Biochemist: Which surface of the target does this minibinder cover? The target is an archaeal serine acetyltransferase, possibly just one domain of it.

Target sequence: MTVNIILGAYKLIRVEIFSGTNIVRPTLDDTRIGEGTKIDYNCHIAHNVNIGKHCLIIAGTILGGSVTIGDNCYLGIGCMIKNKVKIGNNVTIGVGAVVLEDVKDNYVMVGNPAKFLRNG

Starting binder: NNYLFSHLSKKERKKLFRKMKRILRAFFEADEADRQTDPSDKEADKIIDKMEDRLMRMMIELSKEFGLTPEEYAYIVMEAMKEIAEEQ

In silico complex, binder last:
């Protein structure tokens, strides 16, 4: 299902957001969530986060402020992305992974702290 | 799931949950402070960024202290997030 949603200063383009997810209102820049992206329940999306198209943000994910995520990413249950981290396209973040540094396109990252496992 | 936290006593599980919740609250408070800060104030931004980094590293150390698997860590994070949301 695709629905255009405007939440305060947020720009949401045809996304699905499930209950309990908190999208923090930005001060200057809009948080943007690309077409086809699905955000599961009980996530925390901080201010000025940009998420690309067709991502799956699984339950309990925490995105720090000013995080950017490319297209076609999968963020596993309860993972956490440090503020200002840039995640590329086609990235997979494993269950409970804690990502402290930028992630290149096509990487599979696992662990706490997260480490490169393989290309996807 | 049936074997999650089998290495921890009930008392240790409660302590773990309490600590995780406290760290996550501090992280969300730091994020809210950042949202309220003038975007042009670069010194305030640096201070908040360092605070958030310290809090994330505390979560890493908490996982090590209690010997958590990735699944156990994710479970505690999810449960703490759920409770924090319900208190608001």
């Amino acid at each position: 299902m695709t629905v255009n949603i405007i939440l305060g200063a947020y720009k949401l383009i045809r996304v699905e957001i499930f209950s309990g997810t908190n999208i923090v209102r930005p001060t200057l820049d809009d948080t943007r969530i690309g077409e086809g992206t699905k955000i599961d329940y009980n996530c925390h999306i901080a201010h000025n986060v940009n998420i690309g198209k067709h991502c799956l943000i699984i339950a309990g994910t925490i995105l720090g402020g000013s995080v950017t995520i490319g297209d076609n990413c999968y963020l596993g249950i309860g993972c956490m992305i440090k503020n200002k981290v840039k995640i590329g396209n086609n990235v997979t973040i494993g269950v409970g992974a804690v990502v402290l540094e930028d992630v290149k396109d096509n990487y599979v990252m696992v662990g706490n702290p997260a480490k490169f496992l393989r290309n996807g | 799931n049936n074997y999650l936290f089998s290495h921890l006593s009930k008392k240790e599980r409660k302590k773990l949950f309490r600590k995780m919740k406290r760290i996550l609250r501090a992280f969300f408070e730091a994020d809210e402070a950042d949202r309220q800060t003038d975007p042009s104030d670069k010194e305030a931004d640096k201070i908040i960024d360092k605070m958030e980094d310290r809090l994330m590293r505390m979560m890493i150390e908490l996982s090590k202290e209690f010997g958590l698997t990735p699944e156990e860590y994710a479970y505690i994070v999810m449960e703490a997030m759920k409770e924090i949301a319900e208190e608001q």

Structural biologist: Its three helices lie across a series of target loops, with histidines H44 and H47 on one side, a nonpolar stretch including I62, M80 and V98, and a polar edge at K82, N83 and K84. Every structure and outcome here is computed, so even a believable effect on binding remains unmeasured.

Biochemist: The first candidate is D34H, in helix 1. How does it fare?

Structural biologist: Computed binding goes up, making this the running best. The aspartate hydrogen-bonds to target H47, while the histidine simply rests against it. Ring-to-ring contact may suit this spot better than a charged group.

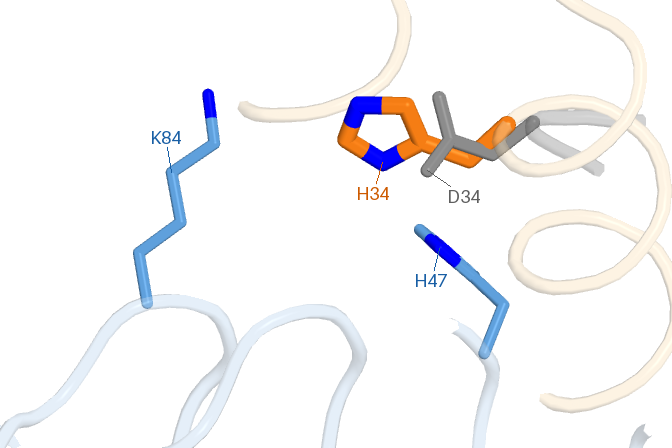
D34H is shown near target H47 and K84, with the old side chain gray, the new one orange and target residues blue. Dashes in these pictures mark polar contacts in a single prediction; some don't hold up in repeat predictions, and the text doesn't count them.

Biochemist: What about F27K+D49E+V77S, one replacement in each helix?

Structural biologist: It is far inferior by the score. Binder F27 covers target I62 and M80, which lysine abandons. E49 loses the hydrogen bond to target N83, and S77 loses valine's light contacts. Putting polar groups against a nonpolar patch is a plausible cause, but the blame cannot be divided.

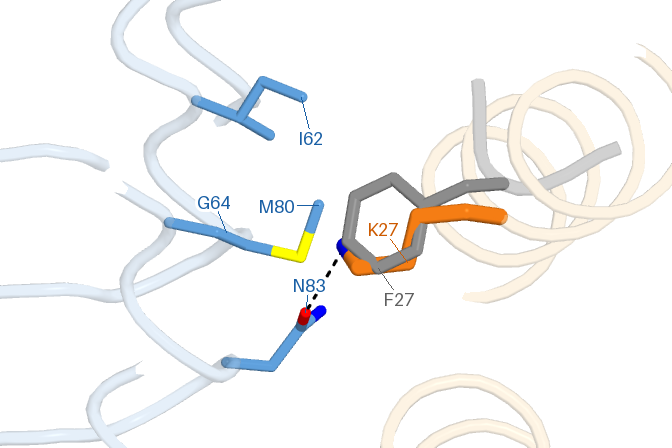
F27K is shown with target I62, G64, M80 and N83.

Biochemist: And F28L alone, in helix 1?

Structural biologist: That is expected to reduce affinity. Leucine still meets target H44, but binder M56 and M81 lose contact with target I81 and C43, respectively. The broader aromatic ring probably seats the binder better.

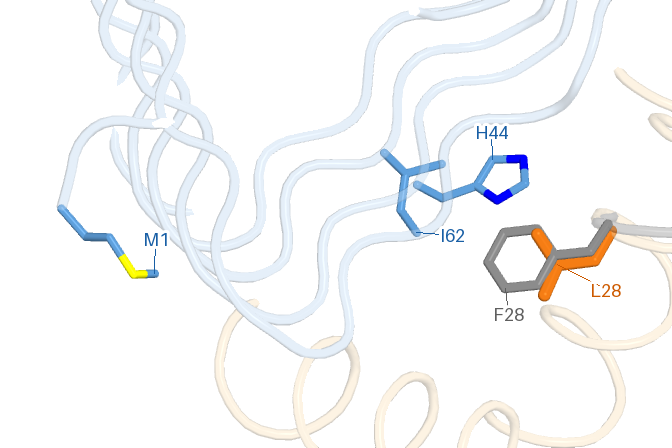
F28L is shown with target M1, H44 and I62.

Biochemist: What happens with P70D+A74G, in helix 3?

Structural biologist: The pair is computed to be favorable and is carried forward. A74 sits against target I77, whereas glycine only skims I77, G78, V95 and G96. D70 adds faint contacts with target G111 and N112, and binder M81 reaches target G60. Removing the methyl may let the helix settle closer, though either replacement could be responsible.

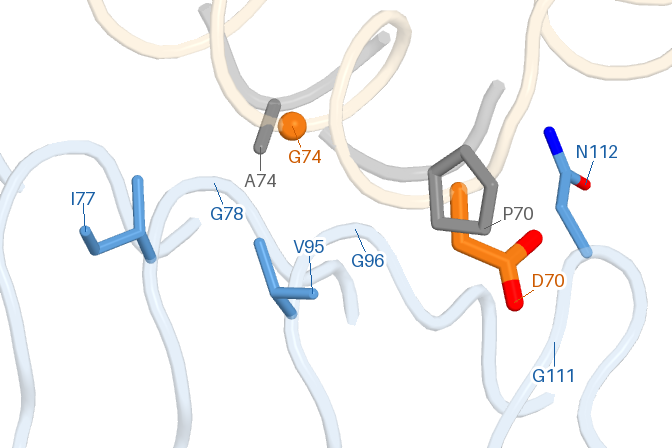
A74G and P70D are shown with target I77, G78, V95, G96, G111 and N112.

Biochemist: Does R35S, in helix 1, change anything?

Structural biologist: Computed binding is about level, so it is not kept. Arginine touches target V24, T27 and H47 but lies near the like charge of R25. Serine touches target P26 and H47, so lost contact may offset the relief from repulsion.

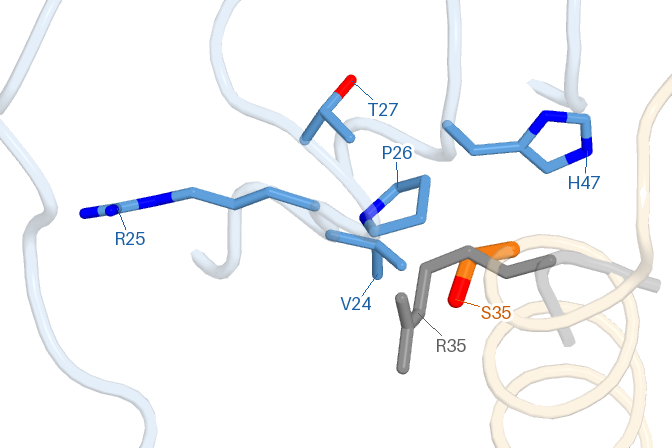
R35S is shown with target V24, R25, P26, T27 and H47.

Biochemist: And together with helix 3 replacements, as R35S+E71R+Y73F?

Structural biologist: This is superior by the score and becomes the running best. S35 retains target H47, and position 71 just grazes target V95 either way. Without its hydroxyl, the ring at 73 keeps target G96 and V98 and trades N112 for M80, a more nonpolar setting that should suit phenylalanine. Since R35S alone is neutral, the helix 3 pair probably matters, but neither is isolated.

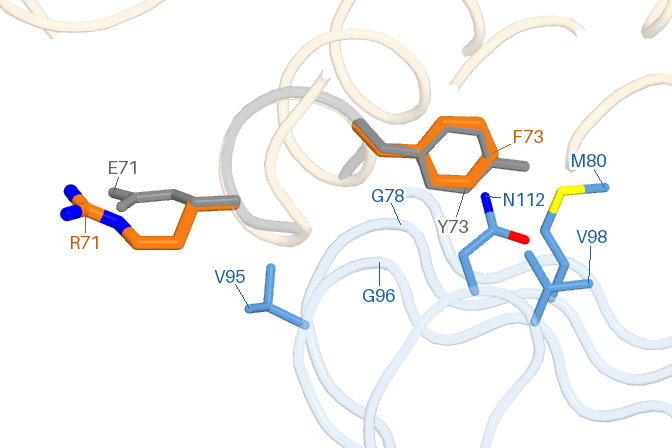
Y73F and E71R are shown with target G78, M80, V95, G96, V98 and N112.

Biochemist: How about R57G+I60L+V77I+A85R, across helices 2 and 3?

Structural biologist: Computed binding goes down. R85 reaches beyond alanine's contact with target G20, hydrogen-bonding to H44 and the backbone of G20 and C43. I77 adds target M80, and L60 keeps isoleucine's partners. However, G57 leaves target L100, and binder D49 and D53 slip off target K84 and K82. Those losses, or a glycine weakening helix 2, may outweigh the new bonds.

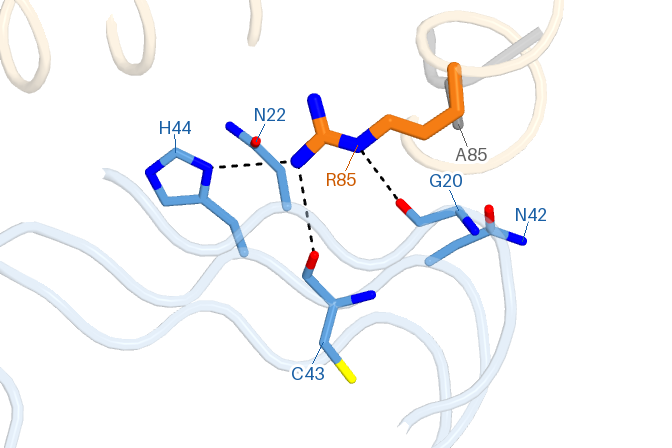
A85R is shown with target G20, N22, N42, C43 and H44.

Biochemist: What does H34N+D70Y+R71G do?

Structural biologist: It is computed to be unfavorable. N34 still meets target H47, Y70 lies more firmly on target G111 than aspartate does, and G71 stays barely within reach of target V95. The contacts do not explain the decline, though losing the ring at 34 or some helix stability could.

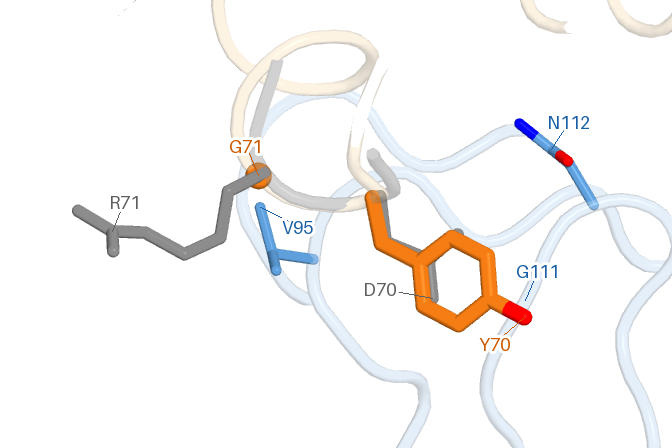
D70Y and R71G are shown with target V95, G111 and N112.

Biochemist: And removing a charge from helix 2 with D49N?

Structural biologist: Expected affinity hardly moves, and D49 stays. Asparagine preserves the hydrogen bond to target N83 but gives up the salt bridge to K84. That bridge seems to contribute little, perhaps because binder D45 also pairs with this lysine.

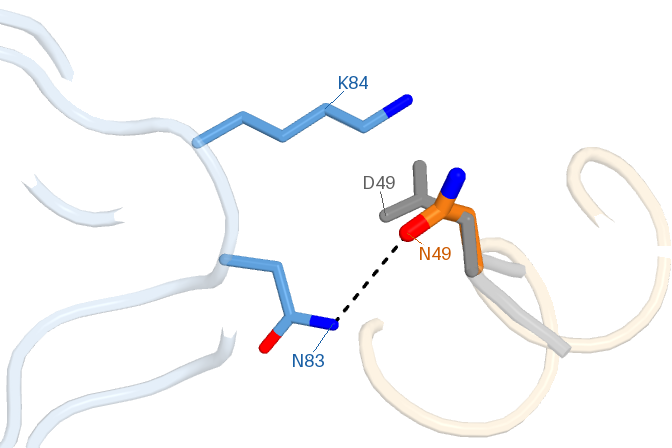
D49N is shown with target N83 and K84.

Biochemist: How does L16A+M56F compare?

Structural biologist: The score puts it level with the running best, which stands. Position 16, in helix 1, has no lasting target contact either way. In helix 2, F56 keeps methionine's contacts with target M80, K82 and L100 and adds I81 and V98, without evident benefit.

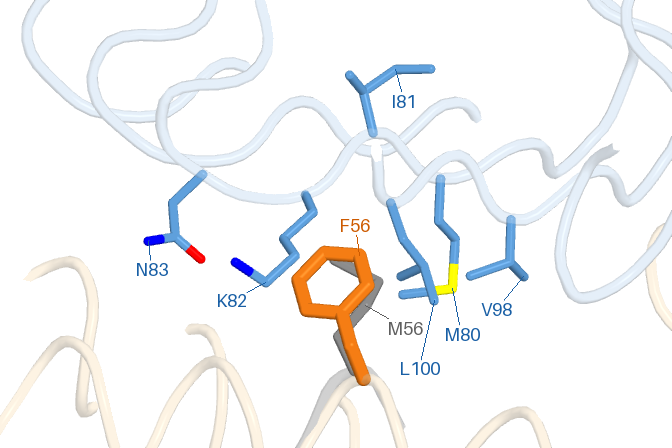
M56F is shown with target M80, I81, K82, N83, V98 and L100.

Biochemist: What about M56F+E83Q?

Structural biologist: Computed binding is again about unchanged, and neither is kept. F56 makes the same wider contacts, while binder position 83, in helix 3, stays clear of the target. The ring apparently fits without being an advantage in itself.

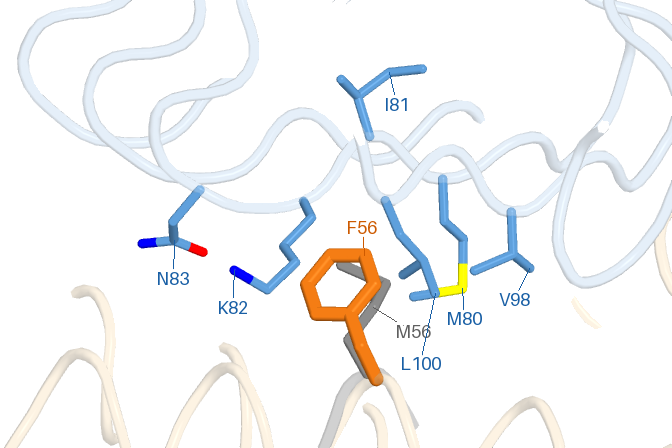
M56F is shown with target M80, I81, K82, N83, V98 and L100.

Biochemist: What comes of D31N+F73L+V77L?

Structural biologist: It is expected to reduce affinity sharply. In helix 1, N31 keeps the hydrogen bond to target H44, and in helix 3, L77 adds target M80. But L73 touches only target N112, giving up the ring's hold on M80, G96 and V98. I suspect that loss most, though the replacements come together.

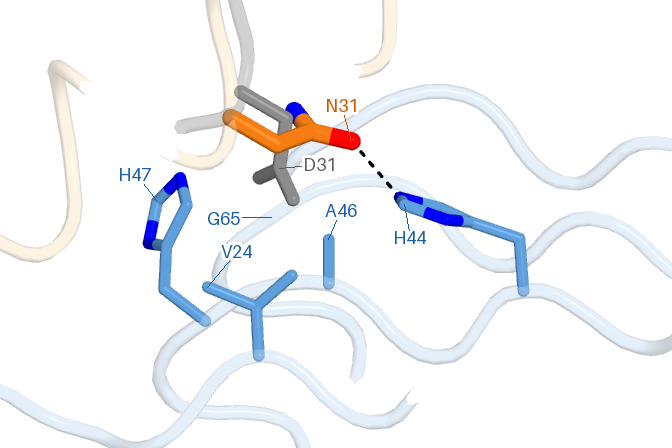
D31N is shown with target V24, H44, A46, H47 and G65.

Biochemist: And D53Q+M56V, both in helix 2?

Structural biologist: The pair is computed to be about neutral and is not adopted. Q53 lies against target K82 as aspartate does, while the short V56 retains only target M80. Binder I60 picks up target V98 and L100, and binder F27 picks up M80, so neighbors may compensate.

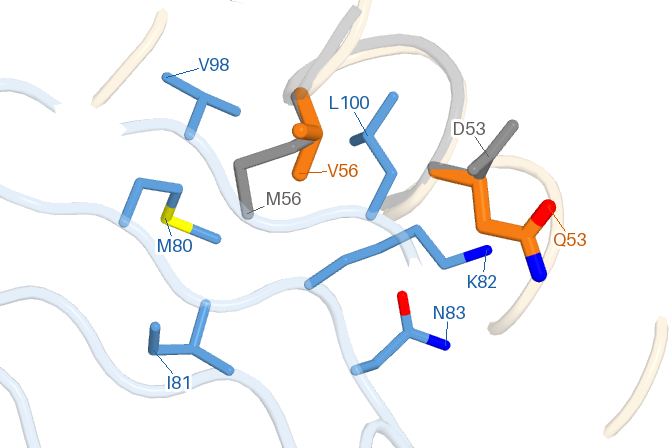
M56V and D53Q are shown with target M80, I81, K82, N83, V98 and L100.

Biochemist: How does D31Q+G74H+K82L fare?

Structural biologist: Computed binding goes down steeply. The binder can no longer be placed reliably, so its new contacts are unknown. Beforehand, D31 bonds to target H44, binder K82 in helix 3 brushes target N42, and G74 faces the target loops around G78 and G96. A histidine there may simply lack room, but that is an inference.

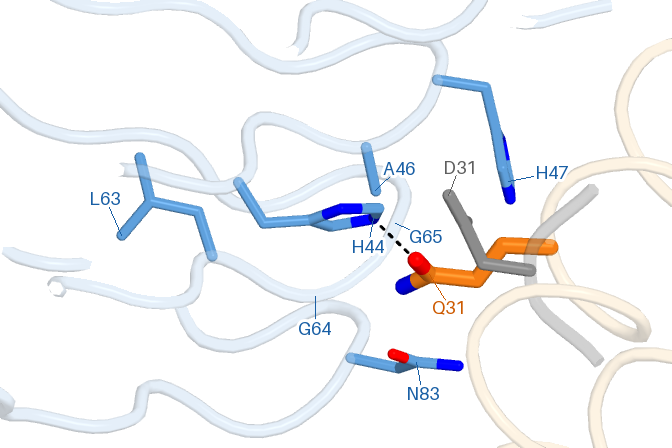
D31Q is shown with target H44, A46, H47, L63, G64, G65 and N83.

Biochemist: What about F27I+E52N+M56F+M78L?

Structural biologist: This candidate is expected to enhance affinity and takes over as the running best. In helix 2, E52 scarcely reaches target N83, whereas N52 hydrogen-bonds to its backbone. F56 adds target I81, and L78 keeps methionine's contacts with target A59, G60 and I77. I27 withdraws from target I62, but binder L24 and V77 now meet it. The new bond and this repacking are plausible contributors, though no replacement can take sole credit.

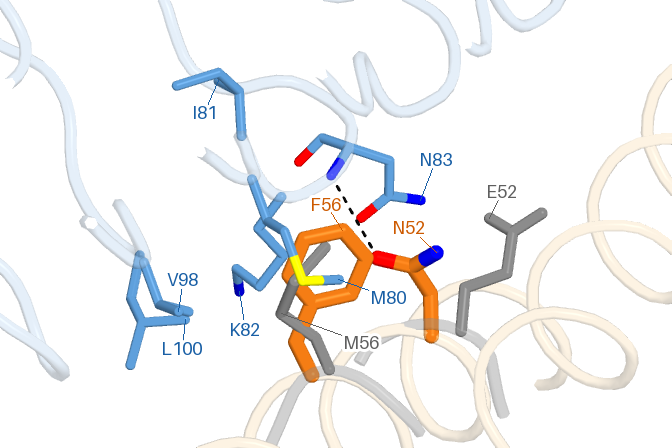
M56F and E52N are shown with target M80, I81, K82, N83, V98 and L100.

Biochemist: And L24F+D70T, in helices 1 and 3?

Structural biologist: It is neither superior nor inferior by the score, so both are left out. F24 adds target M80 to leucine's contact with I62, and T70 sits more snugly on target G96 and G111. Meanwhile binder M59 loses a backbone hydrogen bond to target N112, and binder V77 leaves I62, so gains and losses may cancel.

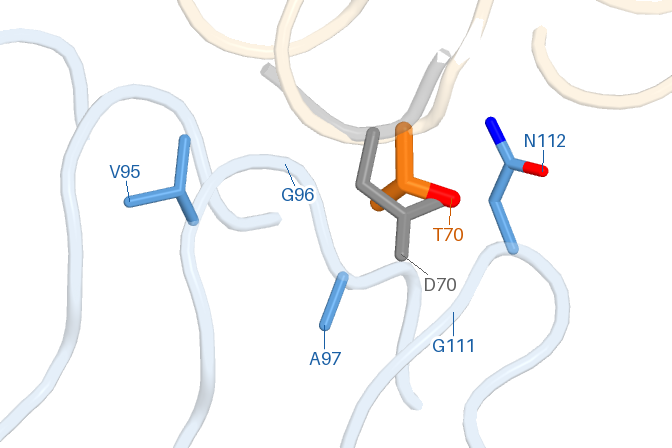
D70T is shown with target V95, G96, A97, G111 and N112.

Biochemist: What does D31G do alone?

Structural biologist: Computed binding stays much the same, and D31 is retained. Glycine gives up the hydrogen bond to target H44 and the contact with A46, merely grazing H47. The bond therefore looks dispensable, which suggests that losing aspartate does not itself explain the steep drops with D31N or D31Q.

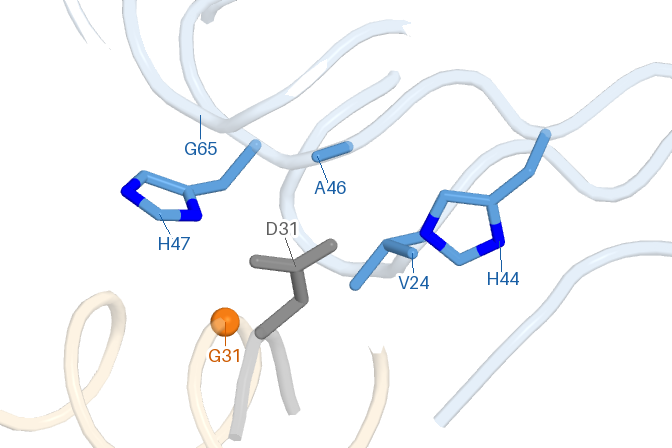
D31G is shown with target V24, H44, A46, H47 and G65.

Biochemist: Which design is best overall?

Structural biologist: The one carrying F27I+D34H+R35S+E52N+M56F+P70D+E71R+Y73F+A74G+M78L. It is far superior to the start by the score, and its interface is predicted with confidence.

Final binder: NNYLFSHLSKKERKKLFRKMKRILRAIFEADEAHSQTDPSDKEADKIIDKMNDRLFRMMIELSKEFGLTDREFGYIVLEAMKEIAEEQ

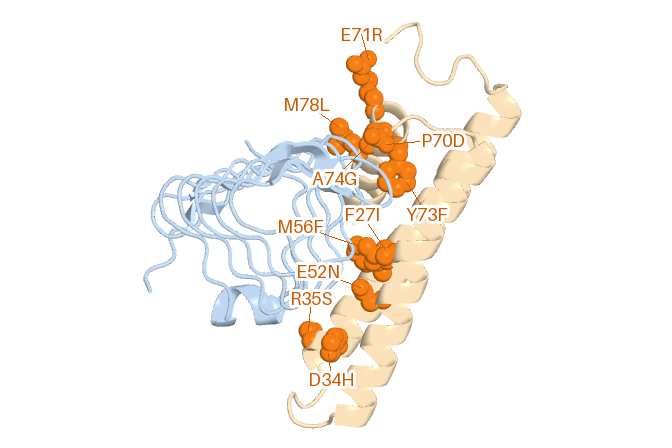
The whole final complex is shown with the target pale blue, the binder pale orange and side chains that differ from the start as orange spheres.

Biochemist: So what does this target want from a binder?

Structural biologist: The predictions favor rings against the target's histidines, with binder F28 on H44 and binder H34 on H47, the two preferences supported by single replacements. They also favor broad nonpolar cover: binder L24, V77 and M81 around target I62, F73 over target M80 and V98, F56 by target M80 and L100, and L78 by target I77. Position 56 tolerates several nonpolar sizes, while 74 seems best kept tiny.

At the polar edge, they favor binder N52 bonding to the backbone of target N83, with acidic D45, D49 and D53 beside the target's lysines, although the charges at 49 and 53 and the hydrogen bond from 31 appear optional. They disfavor leucine at 28 and, on the weaker evidence of combined replacements, leucine at 73, bulk at 74, polar side chains at 27 and 77, and glycine at 57 or 71.